Biochemist: The target is a CobQ/CobB/MinD/ParA nucleotide binding domain-containing protein from Gammaproteobacteria.

Target sequence: MRRIAFWSPKGGVGKTTLALNFAAAAYYAGNKVILCDLDPQRSAFDVFAGRRLPFTVLADKPQVMPNVDYLICDYAPSLDRLPEEETIILPMRASMLDLRAVNRAIRLIRNKRIIKCVNAVDTRRHDERMIAMKLYNEGAHLIKDRSIYVRSIFDGETVFQQNKYGSSDAQNEIRRLLDRVEHPRTLTAKAS

Starting minibinder: DERLERYLRQYADVWDRFADAKYRAARNDDDDGDDDAREARRLLRELMRLGRLIDAEERRLARQ

Folding the sequences together gives this model.
Amino acid sequence: MRRIAFWSPKGGVGKTTLALNFAAAAYYAGNKVILCDLDPQRSAFDVFAGRRLPFTVLADKPQVMPNVDYLICDYAPSLDRLPEEETIILPMRASMLDLRAVNRAIRLIRNKRIIKCVNAVDTRRHDERMIAMKLYNEGAHLIKDRSIYVRSIFDGETVFQQNKYGSSDAQNEIRRLLDRVEHPRTLTAKAS
Amino acid sequence: DERLERYLRQYADVWDRFADAKYRAARNDDDDGDDDAREARRLLRELMRLGRLIDAEERRLARQ
């Protein structure tokens, strides 16, 4: 069983959308999956209530370890409840403010395997392109700003349940994040 | 500006192809992996070229 935390020091980074899509990627790869919604706003649990998700969402951590392949915990953006899991996906935006906040927050979890995930990268913006590529070279995973992420959540689904233009690109970048978790190695070197 | 918009669309498309080629290269340890690594390097050079074209066009428009 793999225990994965989604956690960040601040809100507004698209963490819950990423957690839902990561859980779907794991499910459609043939795994048994539970997502724990540990955010007081219950955003992931509310999506699950629409009954379109193929995996179970719980409002809390289970008291007894379930018989699943993936137990994924979507933490509230807080310094008060730190993730307990050994593997942490840390979503952030491609901004200097986010970079500074993340660099400070990593000290609280420095004994963990941390995968920085630069989310909603707007390739039309110079500063986001530069910051995203810098973080990519340092080992971060990149997720582009794509309308299908927003539209799928509005439908109560994930990108893996969509069959629209651009869905395969979104699916592929989430699958690469799943592969990154399953095969702990660095993808930081640029091709020369 | 139509030229700037064209470069931005090309950059976004090449970004996706670069990420995919980089991923395939990392997963393969045979001759196919070597081809993907070469393609990833080509696509990275194309991203750098398009980035320079975007920056230059943005500077040109800012002077108008």
């Amino acid at each position: 069983m793999r225990r994965i935390a989604f956690w960040s020091p601040k809100g507004g980074v698209g963490k819950t959308t990423l957690a839902l899509n990561f859980a779907a990627a794991a499910y459609y790869a043939g795994n048994k999956v539970i997502l724990c919604d540990l955010d007081p706003q219950r955003s992931a649990f509310d999506v699950f209530a629409g009954r379109r998700l193929p995996f179970t969402v719980l409002a809390d951590k289970p008291q007894v370890m379930p018989n699943v392949d993936y137990l994924i915990c979507d933490y509230a953006p807080s310094l008060d409840r730190l993730p307990e899991e050994e593997t942490i996906i840390l979503p952030m935006r491609a901004s200097m403010l986010d970079l500074r906040a993340v660099n400070r927050a990593i000290r609280l979890i420095r004994n963990k395997r941390i995968i920085k995930c630069v989310n909603a990268v707007d390739t039309r913006r110079h500063d986001e392109r530069m910051i995203a590529m810098k973080l990519y070279n340092e080992g971060a995973h990149l997720i582009k700003d794509r309308s299908i992420y927003v539209r799928s959540i509005f439908d109560g689904e994930t990108v893996f349940q969509q069959n629209k233009y651009g869905s395969s690109d979104a699916q592929n970048e989430i699958r690469r994040l799943l592969d990154r978790v399953e095969h702990p190695r660095t993808l930081t070197a640029k091709a020369s | 500006d139509e030229r700037l918009e064209r470069y931005l669309r090309q950059y976004a498309d090449v970004w996706d192809r670069f990420a995919d080629a980089k991923y395939r290269a990392a997963r393969n340890d045979d001759d196919d992996g070597d081809d993907d690594a070469r393609e990833a390097r080509r696509l990275l050079r194309e991203l750098m070229r398009l980035g320079r074209l975007i920056d230059a066009e943005e500077r040109r428009l800012a002077r108008q």

Structural biologist: Every verdict on binding comes from a prediction, so structures and outcomes alike are computed, not measured.

Biochemist: Does Asp16→Thr with Arg27→Pro give the binder improved recognition of the target?

Structural biologist: No, predicted recognition is far worse. In the starting binder's first helix, Asp16 forms salt bridges with the target's Lys144 and Arg146, and Arg27 with its Asp179. This candidate cannot be placed reliably. It loses both charges, and proline may disrupt the helix, but those effects can't be separated. The starting design remains the baseline.

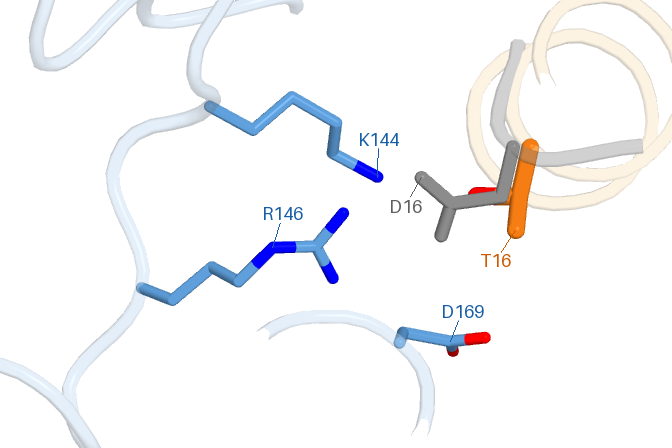
Asp16→Thr laid onto the earlier pose, with the old side chain gray, the new one orange, and target Lys144, Arg146 and Asp169 blue. Dashes in these pictures mark polar contacts in a single prediction; the text follows the consensus of the predictions, so the two can differ.

Biochemist: Say we engineer in Tyr23→His and Glu46→Arg. Gain, loss, or no real change?

Structural biologist: A predicted gain, so both enter the baseline. Like tyrosine, the binder's His23 rests against target Arg176 and Asp179, but it adds a hydrogen bond to Asp179. Position 46, on the second helix, has no lasting target contact either way. The new bond is a plausible cause, though neither substitution is tested alone.

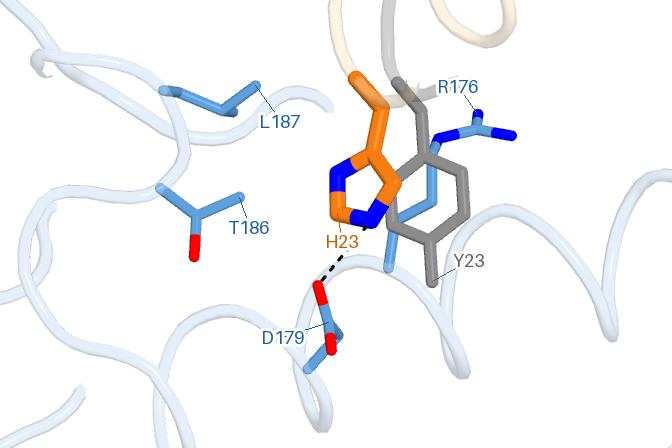
Tyr23→His with target Arg176, Asp179, Thr186 and Leu187.

Biochemist: I'm thinking about Tyr11→Val. Is it worth it?

Structural biologist: Probably not; binding is predicted to fall sharply. Tyr11, on the binder's first helix, lies against target Thr123 and Arg129, whereas valine yields no convincing complex. It is presumably too short to replace the ring.

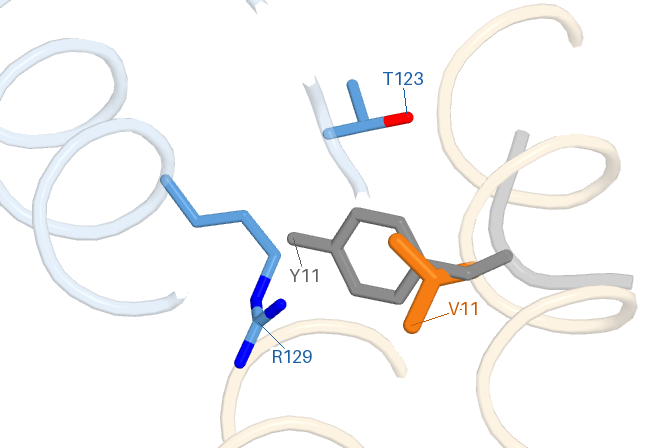
Tyr11→Val with target Thr123 and Arg129.

Biochemist: Rate Leu8→Ser plus Arg27→Gln as positive, negative, or null for affinity.

Structural biologist: Negative, the prediction says. The binder's Leu8 leans on target Arg124, which serine only grazes. Further along the first helix, Gln27 trades the salt bridge to target Asp179 for contact with Thr186. Binder Trp15 and Asp16 also lose their packing against target Val121 and Lys144, respectively. Either substitution could be responsible.

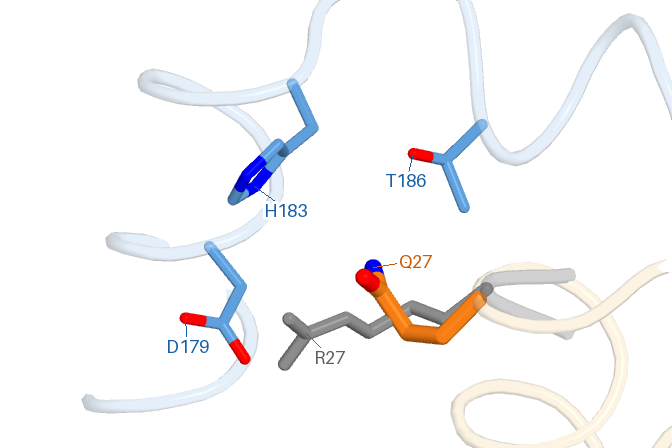
Arg27→Gln with target Asp179, His183 and Thr186.

Biochemist: Does Glu5→Ala with Ala12→Leu weaken the interaction?

Structural biologist: Yes, it is predicted to weaken greatly, leaving no trustworthy bound arrangement. In the baseline's first helix, Glu5 pairs with target Arg124, and Ala12 makes a backbone hydrogen bond with target Lys144. Losing the salt bridge may hurt, or leucine may crowd a close approach.

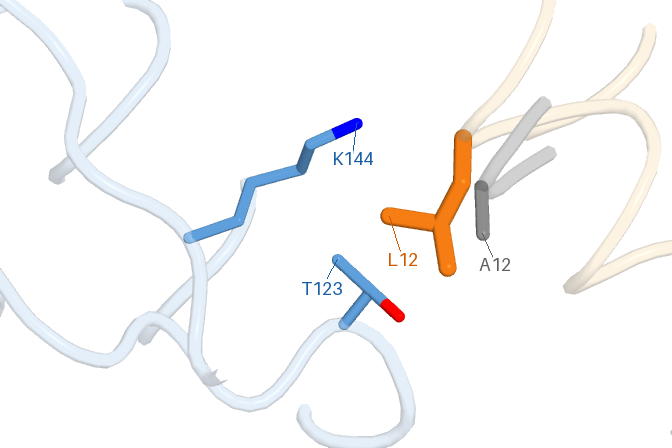
Ala12→Leu with target Thr123 and Lys144.

Biochemist: A colleague thinks Ile54→Met would bind more poorly than the baseline. Is that so, or would it match or beat it?

Structural biologist: The prediction sides with your colleague. Ile54, on the binder's second helix, only brushes target Arg129, while methionine settles against it. The added contact doesn't explain the loss.

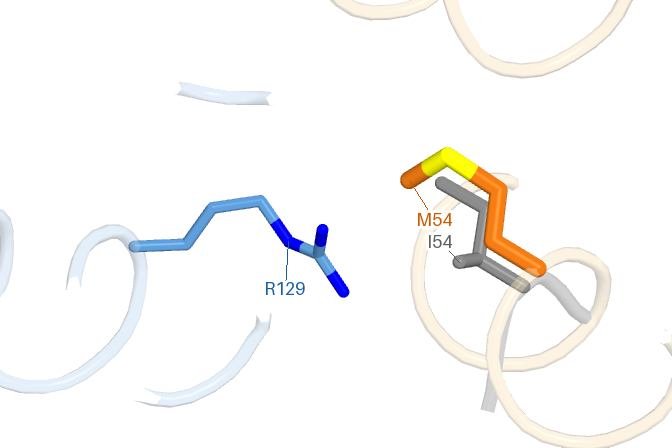
Ile54→Met with target Arg129.

Biochemist: Does Tyr11→His with Ile54→Glu confer improved recognition?

Structural biologist: No, modelled recognition worsens greatly, and the candidate's placement is uncertain. Histidine may not reproduce tyrosine's packing against target Thr123 and Arg129. Glutamate could in principle attract Arg129, which isoleucine hardly reaches, but its own effect is unknown.

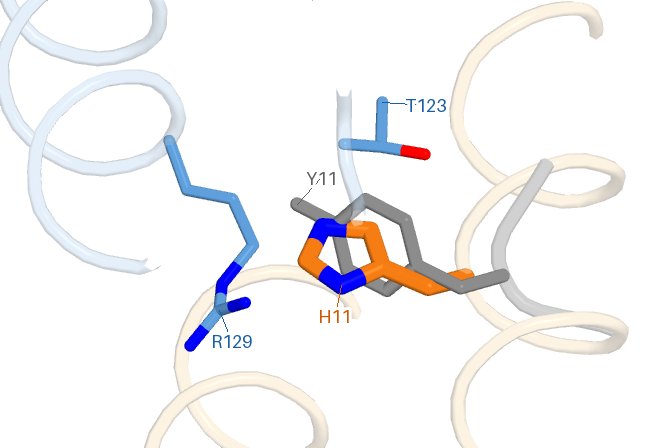
Tyr11→His with target Thr123 and Arg129.

Biochemist: Suppose we introduce Arg27→Thr. Gain, loss, or no real change?

Structural biologist: No real change is predicted, so arginine stays. Threonine gives up the salt bridge and packing with target Asp179 and finds no steady partner, which suggests that bridge is dispensable.

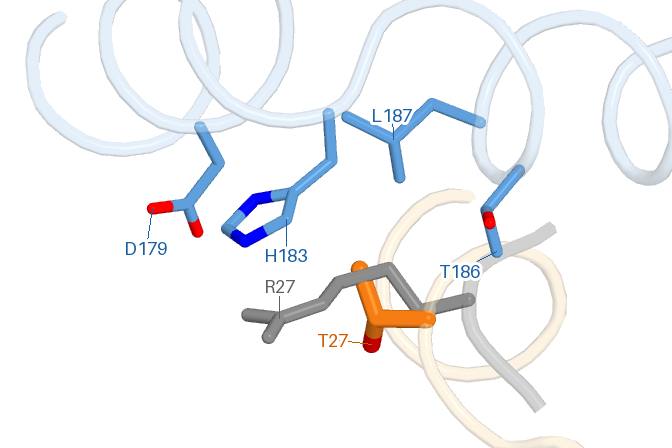
Arg27→Thr with target Asp179, His183, Thr186 and Leu187.

Biochemist: Would Asp30→Gly be worthwhile?

Structural biologist: Not for binding; no change is expected. This position sits in a binder loop, and neither residue keeps in contact with the target.

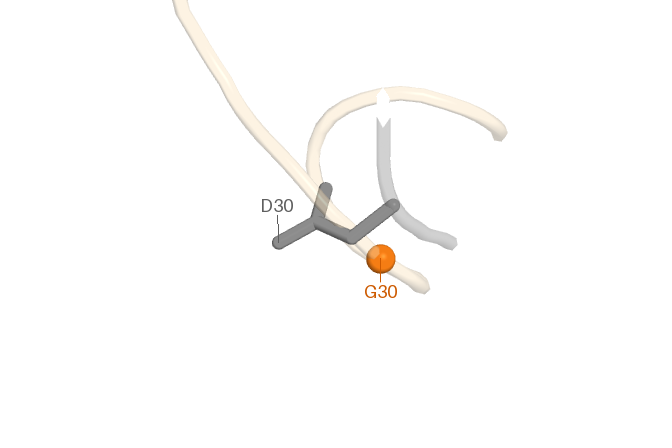
Asp30→Gly, with no target residue near enough to draw.

Biochemist: How would you rate Asp16→Gln with Asp29→Tyr: positive, negative, or null?

Structural biologist: Strongly negative for predicted affinity, with no dependable model of the complex. Binder Asp29 is a loop residue without a steady partner, whereas Asp16 bridges target Lys144 and Arg146. I suspect that charge matters despite the target's nearby acidic Asp169 and Glu173, but both candidates lacking it carry another substitution.

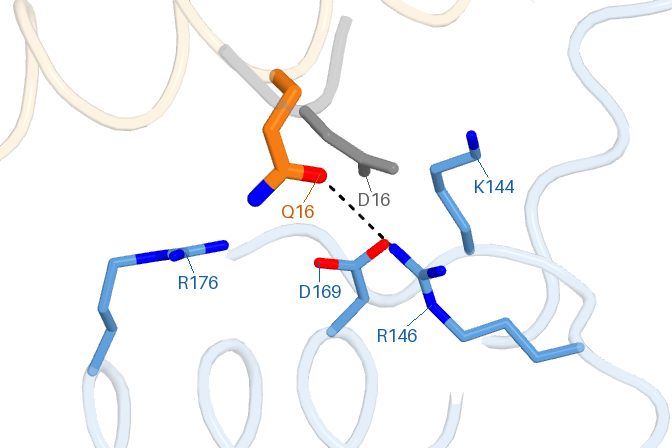
Asp16→Gln with target Lys144, Arg146, Asp169 and Arg176.

Biochemist: Does Ala26→Asn weaken the interaction?

Structural biologist: No, the modelled interaction is essentially unaffected. Ala26, late in the binder's first helix, sits against target Thr186; asparagine merely skims Thr186 and Lys190. Its amide apparently adds nothing useful, and alanine stays.

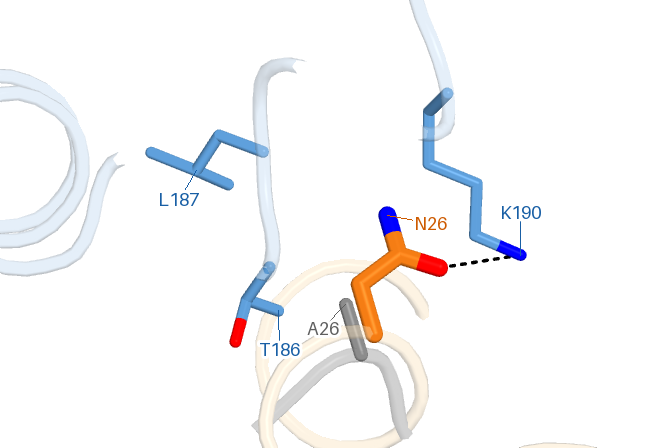
Ala26→Asn with target Thr186, Leu187 and Lys190.

Biochemist: I'd value your opinion on Tyr11→Ser. Does it bind more poorly than the baseline, comparably, or better?

Structural biologist: Far more poorly, by prediction. Tyrosine's contacts with target Thr123 and Arg129 give way to a complex with no reliable geometry. Serine offers a hydroxyl without the ring, so, taken with valine, it points to a need for tyrosine's large aromatic surface.

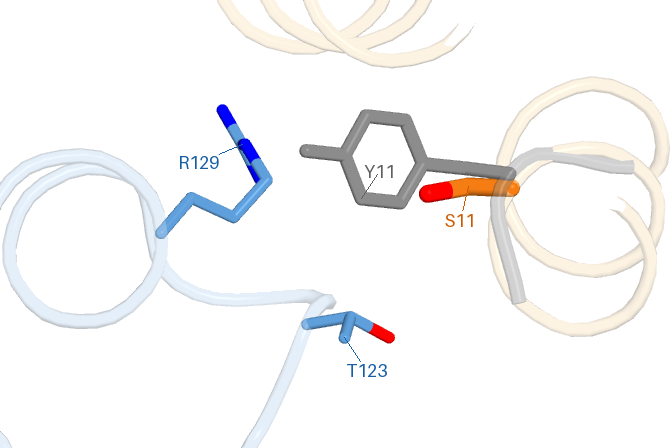
Tyr11→Ser with target Thr123 and Arg129.

Biochemist: Does Arg59→Glu improve recognition?

Structural biologist: No; predicted recognition is about the same. Neither residue at this second-helix position engages the target steadily, which probably explains why reversing the charge is tolerated.

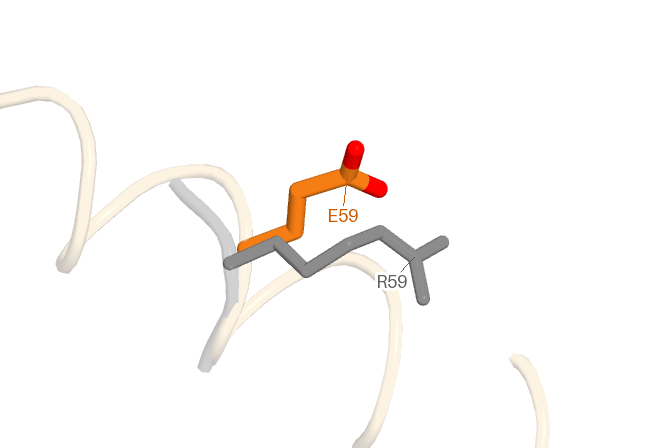
Arg59→Glu, with no target residue near enough to draw.

Biochemist: Say we combine His23→Asn and Ala26→Leu. Gain, loss, or no real change?

Structural biologist: A predicted loss. The binder's Asn23 keeps the hydrogen bond to target Asp179 and the contact with Arg176, but no longer nestles against Asp179. Binder Leu26 meets target Arg185 instead of Thr186. The missing ring or the bulkier leucine could be at fault.

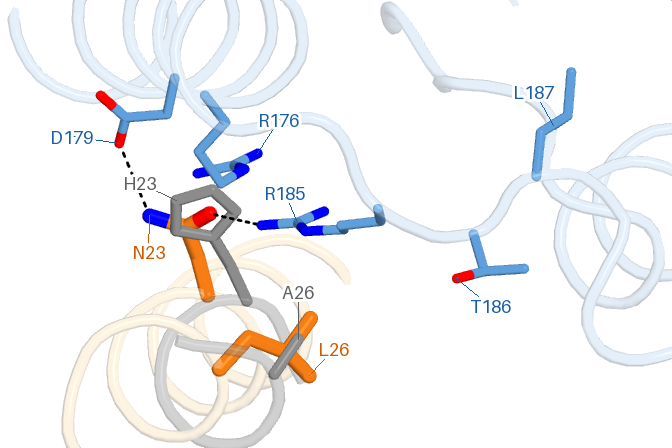
His23→Asn and Ala26→Leu with target Arg176, Asp179, Arg185, Thr186 and Leu187.

Biochemist: I'm considering Lys22→Gln with Arg27→Asn. Worth it?

Structural biologist: Not for binding; little change is expected, and the baseline stands. Binder position 22 just brushes target Tyr136 with either residue. Asn27 replaces the salt bridge with hydrogen bonds to target Asp179 and Arg185, again suggesting a tolerant position.

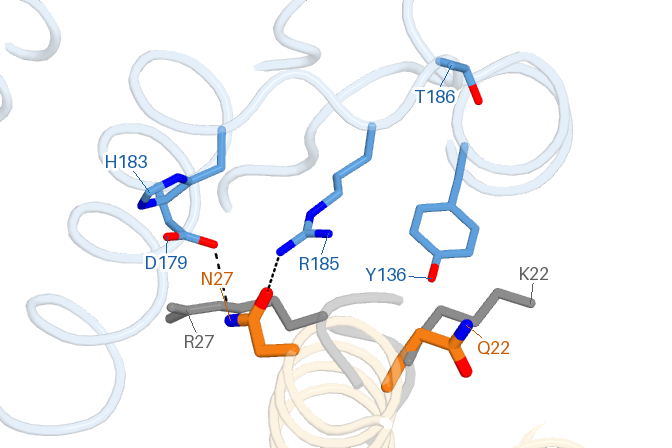
Lys22→Gln and Arg27→Asn with target Tyr136, Asp179, His183, Arg185 and Thr186.

Biochemist: Rate Ala19→Leu as positive, negative, or null for affinity.

Structural biologist: Positive, the prediction says, and it joins the baseline. Ala19, on the binder's first helix, scarcely reaches target Arg176. Leucine extends to the target's Tyr136 and Leu142, probably covering a hydrophobic patch that alanine leaves open. Binder Trp15 also gains contact with target Arg129.

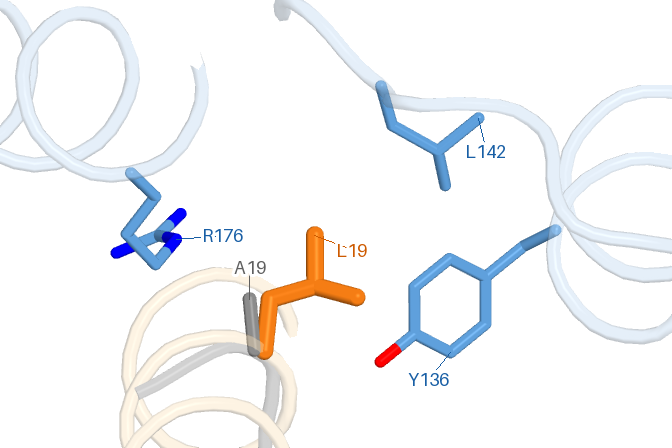
Ala19→Leu with target Tyr136, Leu142 and Arg176.

Biochemist: Which design is best overall?

Structural biologist: The one carrying Ala19→Leu, Tyr23→His and Glu46→Arg. Its predicted binding is far better than the starting design's, and its interface is modelled with confidence.

Final sequence: DERLERYLRQYADVWDRFLDAKHRAARNDDDDGDDDAREARRLLRRLMRLGRLIDAEERRLARQ

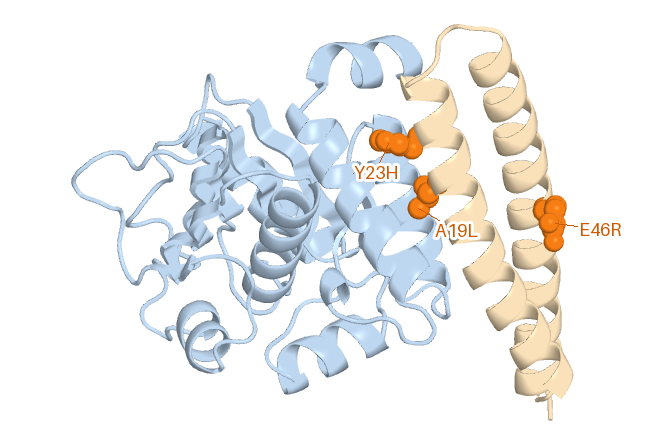
The final complex, with the target pale blue, the binder pale orange, and side chains that differ from the start as orange spheres.

Biochemist: So what does this target want from a binder?

Structural biologist: The predictions favor a helix with a hydrophobic center and polar partners around it. Single substitutions give the clearest evidence: the binder's aromatic Tyr11 against target Thr123 and Arg129, and its aliphatic Leu19 against target Tyr136 and Leu142. Binder Trp15 and Phe18 cover the surface around target Met133, and Asp55 reaches from the second helix to target His126 and Arg129, though these positions are never varied.

Paired substitutions support, less firmly, an acidic Asp16 facing target Lys144 and Arg146, and a His23 that offers target Asp179 both packing and a hydrogen bond. They also favor keeping the binder's acidic Glu5 and nonpolar Leu8 beside target Arg124, and a small residue at position 12.

In the binder, the predictions argue against shrinking Tyr11, putting methionine at 54 and, tentatively, neutralizing Asp16 or placing proline in the first helix. The single substitutions at 26, 27, 30 and 59 make little predicted difference, so the middle of the first helix looks the more promising place to refine the fit.